# A minibinder at the loop, strands and helices of Autophagy-related protein 101

The binder covered a surface of Autophagy-related protein 101 from Saprolegniaceae where a proline-rich loop, short stretches of strand and two helices met.

Target sequence: MMAYGGSNSTAAAGGATATVHELEELRVGVSELAECVACLLHTILFTRAPGPVRPAEAHCRFRPITYAYCPVADVTRKVDAAIVQFQRHMSRHSANGHRISIIFYETRVNKALFGFVQNEEKVVWEKWTMPIRVLVHPSANPDEYHMQLESQLRHGMLQIISTVQTDTQHIPLGIYDYELLVNDL

The starting design was a 63-residue minibinder with two helices at the interface: DDDANYDRDKVQDEIMADFARKYGEARALGSPEAIKAAVDDVMRKHKELHARFLQVIERKNLQ

Predicted complex (target, then binder):
Amino acid sequence: MMAYGGSNSTAAAGGATATVHELEELRVGVSELAECVACLLHTILFTRAPGPVRPAEAHCRFRPITYAYCPVADVTRKVDAAIVQFQRHMSRHSANGHRISIIFYETRVNKALFGFVQNEEKVVWEKWTMPIRVLVHPSANPDEYHMQLESQLRHGMLQIISTVQTDTQHIPLGIYDYELLVNDL
Amino acid sequence: DDDANYDRDKVQDEIMADFARKYGEARALGSPEAIKAAVDDVMRKHKELHARFLQVIERKNLQ
Repeated sequence: MMAYGGSNSTAAAGGATATVHELEELRVGVSELAECVACLLHTILFTRAPGPVRPAEAHCRFRPITYAYCPVADVTRKVDAAIVQFQRHMSRHSANGHRISIIFYETRVNKALFGFVQNEEKVVWEKWTMPIRVLVHPSANPDEYHMQLESQLRHGMLQIISTVQTDTQHIPLGIYDYELLVNDL
Repeated sequence: DDDANYDRDKVQDEIMADFARKYGEARALGSPEAIKAAVDDVMRKHKELHARFLQVIERKNLQ
């Protein structure tokens, strides 16, 4: 039986049965790109925080949007690095379109029969994909453009929060980690 | 409304204080089962706190 609901369908994404979510394409100009992407990436990472983390909130400057985030330096560094990497490559052609993805995975250690050979395997159990269209010429009306950005962020955040509230059976009980991927397949 | 009066920092502090006590007792006993139980309990309570916090964020953004 296959699950319905757009980006909530179960599919193989780096693993045999990893759950995959695809957000609606974010349409954003260069000036607001980092802030909008950070809003959505931090929201996802907060919903899947594996340890006891004091919740924090941040705000977008261009419109009154509030989002939750993990106030952990490593998380912020990785999000910022992924955004910088995206920005450095956003003018290049991408066969699959521009995107940032998050994978959540467990590390499985495998050993060969003959002698000790430590093999570590990344077993992905959930993936989020954020397609991004960078607008060369945002709307001539700045207020309309910012309202459109606000609408996109509210919708994206609602999609993320709604999804995580109802889709928890696949989450591993053990230790897991995440990775941010820029323009992945 | 319960969400309007919800003090997440106080709840977080209470969760961590309770965990510190339970974990300390489990370590003193040397019981792996008690240690695991204390860790599972704090993780469950944090998951509930984070879910509640997300509801507050969602309501702020609807206004």

Every structure and outcome here came from prediction, and no binding was measured. Each mutant was made from the running best and compared with it, and its replacements were kept only if it ranked higher.

## Along the proline-rich loop

The first replacement, H50R, changed a histidine in the binder's second helix that lay against target F46 and P55 and hydrogen-bonded to the backbone of V53. The mutant ranked level with the start, so H50 stayed. Arginine touched target F46 and A49 and bonded to the A49 backbone, apparently trading one anchor for a comparable one.

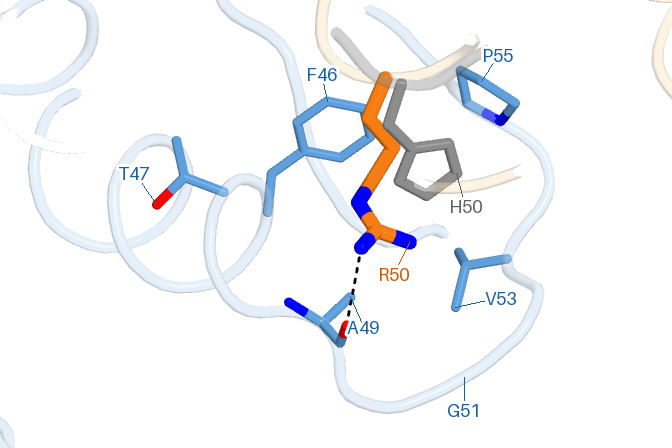
H50R near target F46, A49, V53 and P55, with the old side chain gray, the new one orange and target residues blue. Throughout, dashed lines are the polar contacts of just the one model drawn; the description keeps to bonds found in a majority of the models.

On the first helix, Q12F replaced a glutamine that rested against target R54. This mutant ranked far higher and became the running best. Phenylalanine reached target V53 as well as R54, and its broad, flat ring probably covered the loop better than a flexible polar chain could.

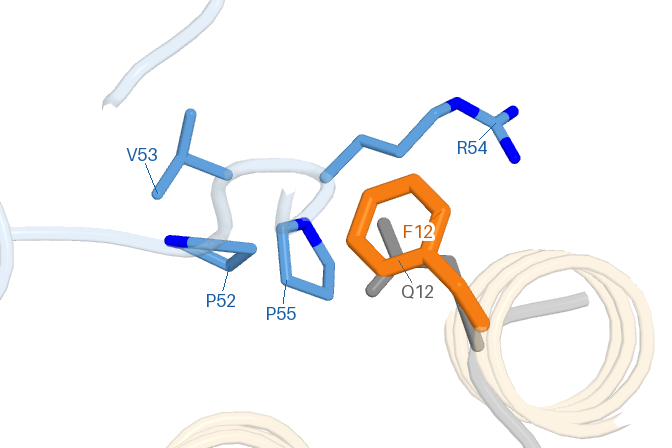
Q12F beside target P52, V53, R54 and P55.

L49Y put tyrosine in place of a second-helix leucine that touched target P55. It ranked lower and was dropped. Tyrosine still met P55, but binder R8 lost its packing and backbone hydrogen bond there, and binder H50 lost its packing against target V53. The larger ring may have unsettled its neighbors, at a cost that new contacts from binder H50 and I57 did not repay.

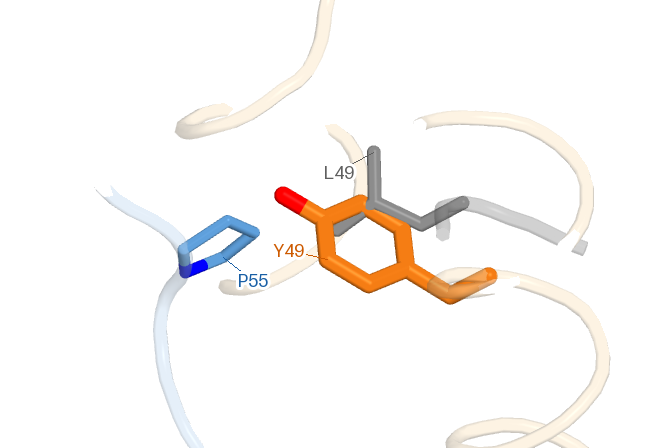
L49Y next to target P55.

## The strands and the edges of the loop

The next mutant paired I57L with E58D on the second helix, where I57 had lain against target strand residues T66 and Y67, and E58 against target L158. It ranked far lower and was discarded. The binder could not be placed reliably on the target. Altered branching at 57 or a shorter acid at 58 could have spoiled the fit, but the two effects could not be separated.

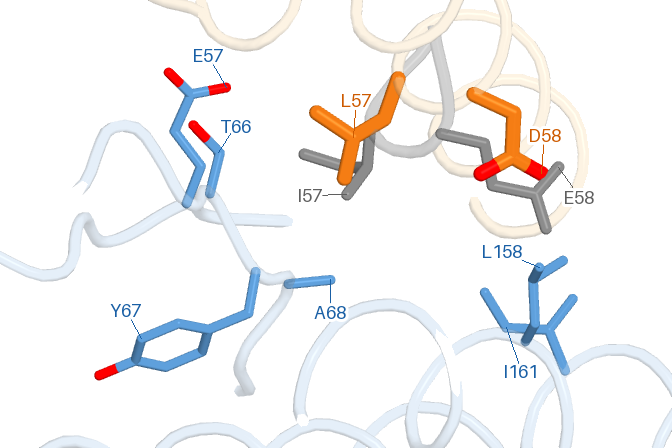
I57L and E58D, laid onto the earlier design's pose, near target T66, Y67, L158 and I161.

D9Q and L49H also came together. Binder D9, on the first helix, had formed a salt bridge with target R54, while L49 had touched target P55. The pair ranked lower, and neither was kept. Glutamine hydrogen-bonded to R54 and the P55 backbone, and the new histidine met P55, but binder H50 lost contact with that proline. The missing charge, the more polar side chain at 49, or both may have been responsible.

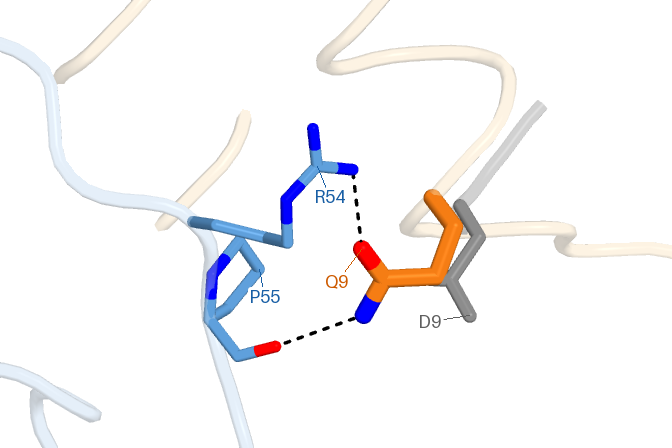
D9Q beside target R54 and P55.

Near the end of the second helix, N61E replaced an asparagine that touched target T66 and hydrogen-bonded to its backbone, while its own backbone bonded to target R154. The mutant ranked far lower and was set aside. No dependable bound arrangement emerged, so contacts offered no explanation. Possibly a negative charge was poorly tolerated beside the target's backbone and nonpolar side chains.

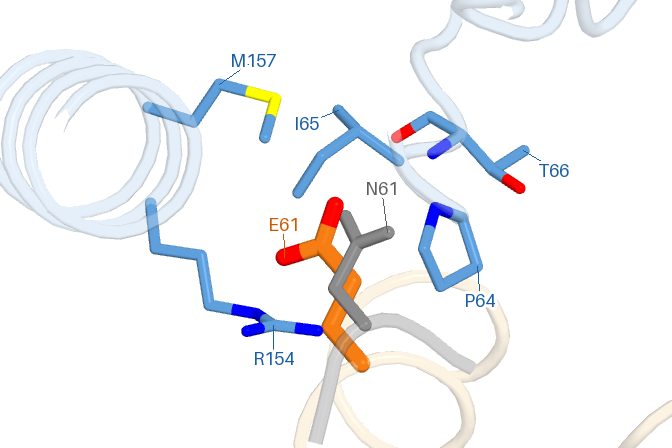
N61E, laid onto the earlier design's pose, near target I65, T66, R154 and M157.

N5H changed an asparagine early in the first helix that only grazed target E57. The ranking hardly moved, and N5 remained. Histidine made no lasting contact, consistent with a position outside the working interface.

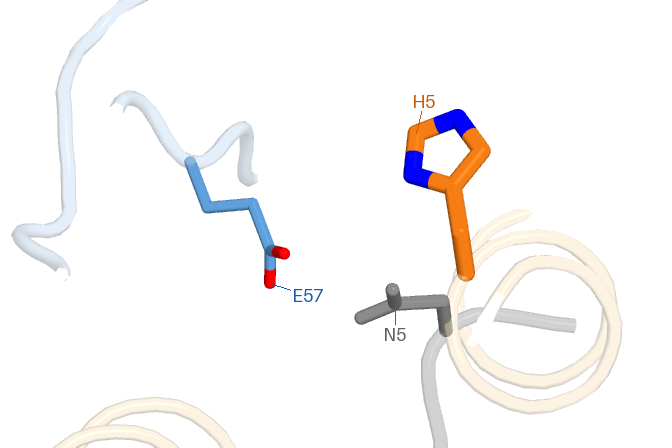
N5H near target E57.

H46T shortened a second-helix residue that had lain against target G51 and P52 and hydrogen-bonded to the backbones of G51 and V53. The mutant ranked higher and took over as the running best. Threonine retained only the P52 contact, so the contacts did not explain the gain. A smaller side chain may simply have sat more easily beside the loop.

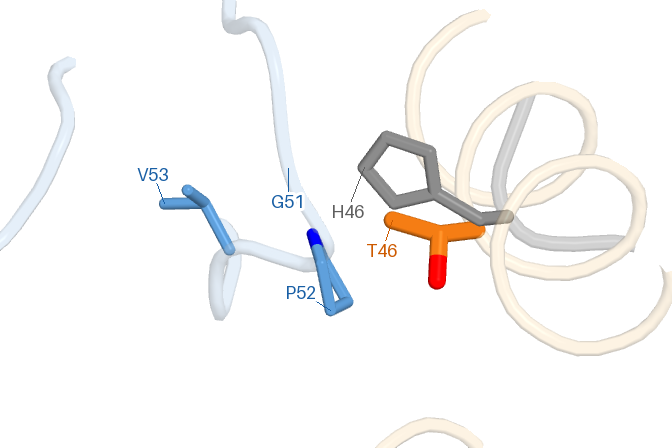
H46T alongside target G51, P52 and V53.

With K60I, isoleucine replaced a second-helix lysine that formed a salt bridge with target E57. This mutant ranked about the same, and lysine was retained. Isoleucine merely brushed target T66, suggesting that the salt bridge had contributed little.

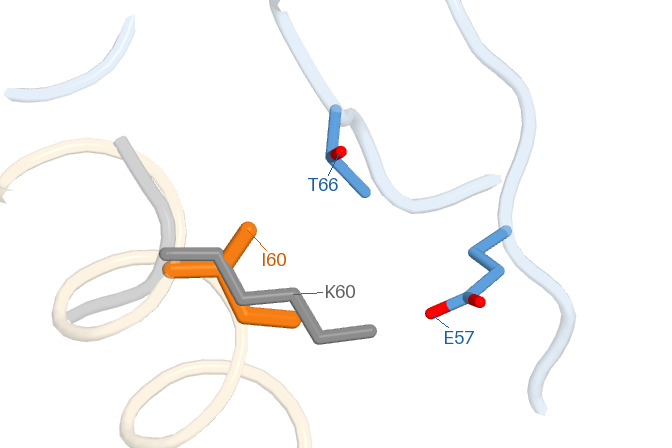
K60I near target E57 and T66.

## Around target R54 and L158

F12L revisited the binder's phenylalanine, which by then spanned target P52, V53, R54 and P55. Leucine ranked far lower, so F12 stayed. Of those four residues it reached only R54, while binder M43 lost contact with target P52 and binder E58 with target I161. Since both glutamine and leucine fared much worse than phenylalanine, the ring's size and shape probably mattered more than nonpolar character alone.

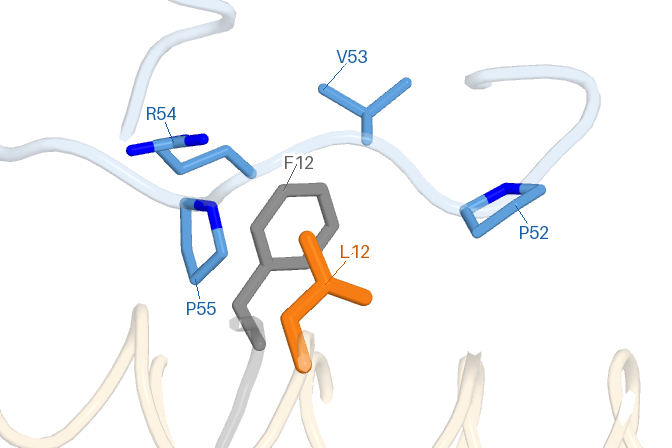
F12L beside target P52, V53, R54 and P55.

E58W placed tryptophan where glutamate had rested against L158 and I161 on a target helix. The ranking was essentially unchanged, and the replacement was not adopted. Tryptophan touched the same two residues. The position seemed not to need a charge, though whether it tolerated the shorter aspartate remained open.

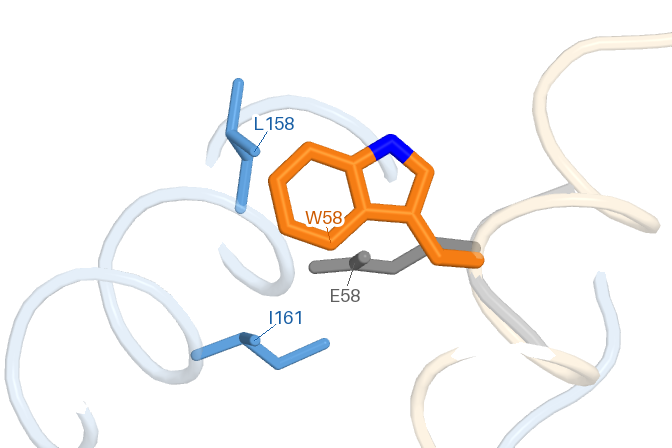
E58W next to target L158 and I161.

Back on the first helix, D13L replaced the other aspartate that formed a salt bridge with target R54. The mutant ranked far lower and was not kept. It had no reliable placement on the target. Leucine could not pair with the arginine's charge, and that pairing had likely helped to position the helix over the loop.

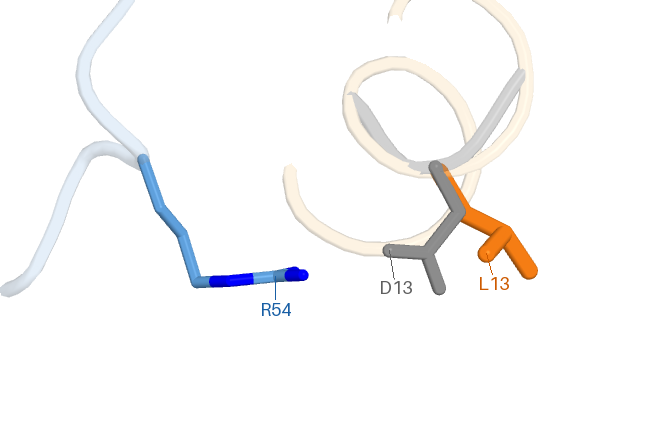
D13L, laid onto the earlier design's pose, near target R54.

Y6L and N61L were made together. Binder Y6 had no stable target contact, whereas N61 bonded to the backbone of target T66 and, through its own backbone, to target R154. The mutant ranked higher, and both replacements entered the running best.

L6 still made no stable contact. L61 kept the bond to R154 and nestled against target R154, M157 and L158. The backbone of binder K60 gained a bond to R154 and binder L62 met L158, although binder M43 lost target P52 and binder E58 lost L158. Nonpolar packing at 61 was a plausible cause, but no mutant isolated it from Y6L. Leucine also gave up the T66 bond, so losing that bond alone was unlikely to explain the N61E result.

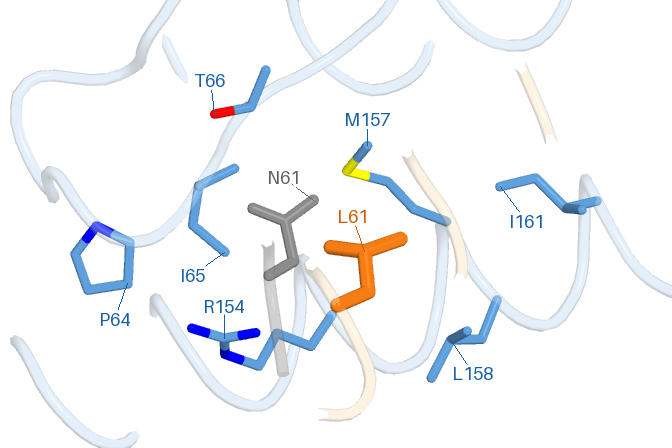
N61L among target T66, R154, M157 and L158.

## Around target F46 and E57

L54Y enlarged a second-helix leucine that sat against target helix residues F46 and T47. It ranked lower, leaving L54 in place. Tyrosine kept both contacts, reached target I161 and hydrogen-bonded to the backbone of target T43, while binder E58 lost its contact with I161. Crowding may have outweighed the added bond.

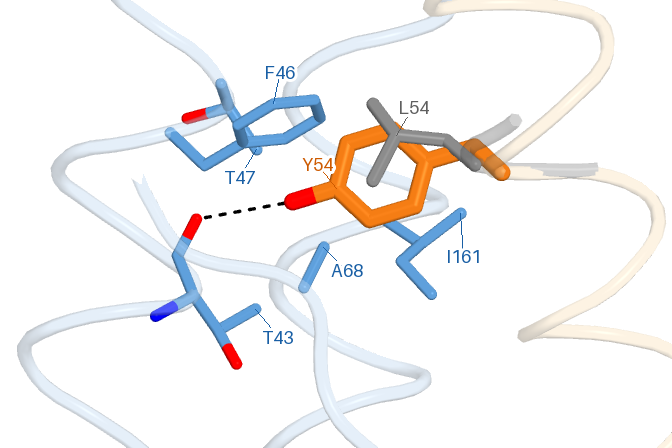
L54Y among target T43, F46, T47 and I161.

R8P introduced proline into the first helix, replacing an arginine that lay against target P55 and formed a salt bridge with target E57. The mutant ranked on a par with the running best, which kept R8. Proline only skimmed P55, binder I57 lost target T66, and binder K60 lost its backbone bond to target R154. The contacts did not reveal why these losses cost so little.

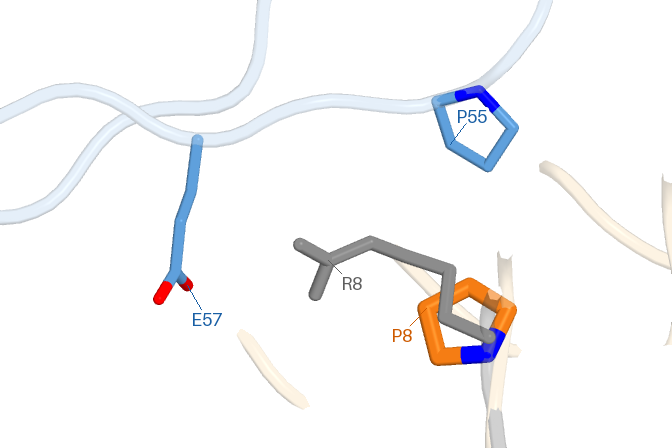
R8P near target P55 and E57.

## The interface as a whole

The best design carried Y6L, Q12F, H46T and N61L. It ranked far higher than the start, and its interface was predicted with confidence.

Final sequence: DDDANLDRDKVFDEIMADFARKYGEARALGSPEAIKAAVDDVMRKTKELHARFLQVIERKLLQ

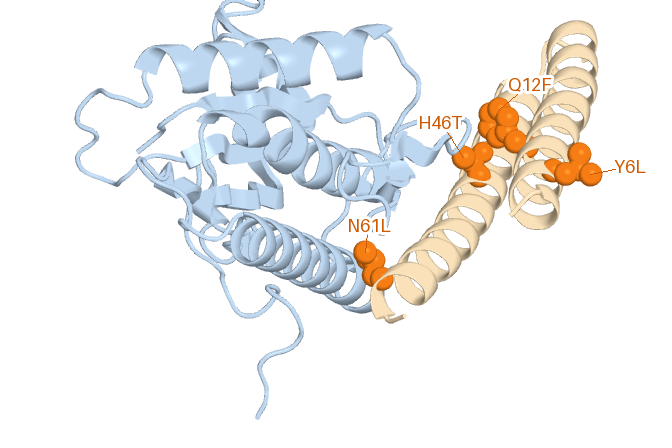
The final complex, with the target pale blue, the binder pale orange and the side chains that differ from the start as orange spheres.

At the target loop, the predictions favored an aromatic ring at binder position 12, spread across target P52 to P55, and an aspartate at 13 paired with target R54. Single replacements at these two positions carried large penalties. Threonine was preferred to histidine at binder position 46. Binder D9 also paired with R54, but was never tested alone.

Along the binder's second helix, the predictions favored leucine over tyrosine at 49 and 54. They also favored leucine at 61, against target R154, M157 and L158, with the caveat that it arrived alongside Y6L. Binder F53 and I57 covered the target strands, although F53 was never varied and I57 changed only in a pair.

The replacements tried singly at binder positions 5, 8, 50, 58 and 60 made little difference, and either salt bridge to target E57 appeared dispensable on its own. For predicted binding, the changes to avoid were losing the ring at 12 or the acid at 13, placing tyrosine at 49 or 54 or glutamate at 61, and pairing I57L with E58D or D9Q with L49H.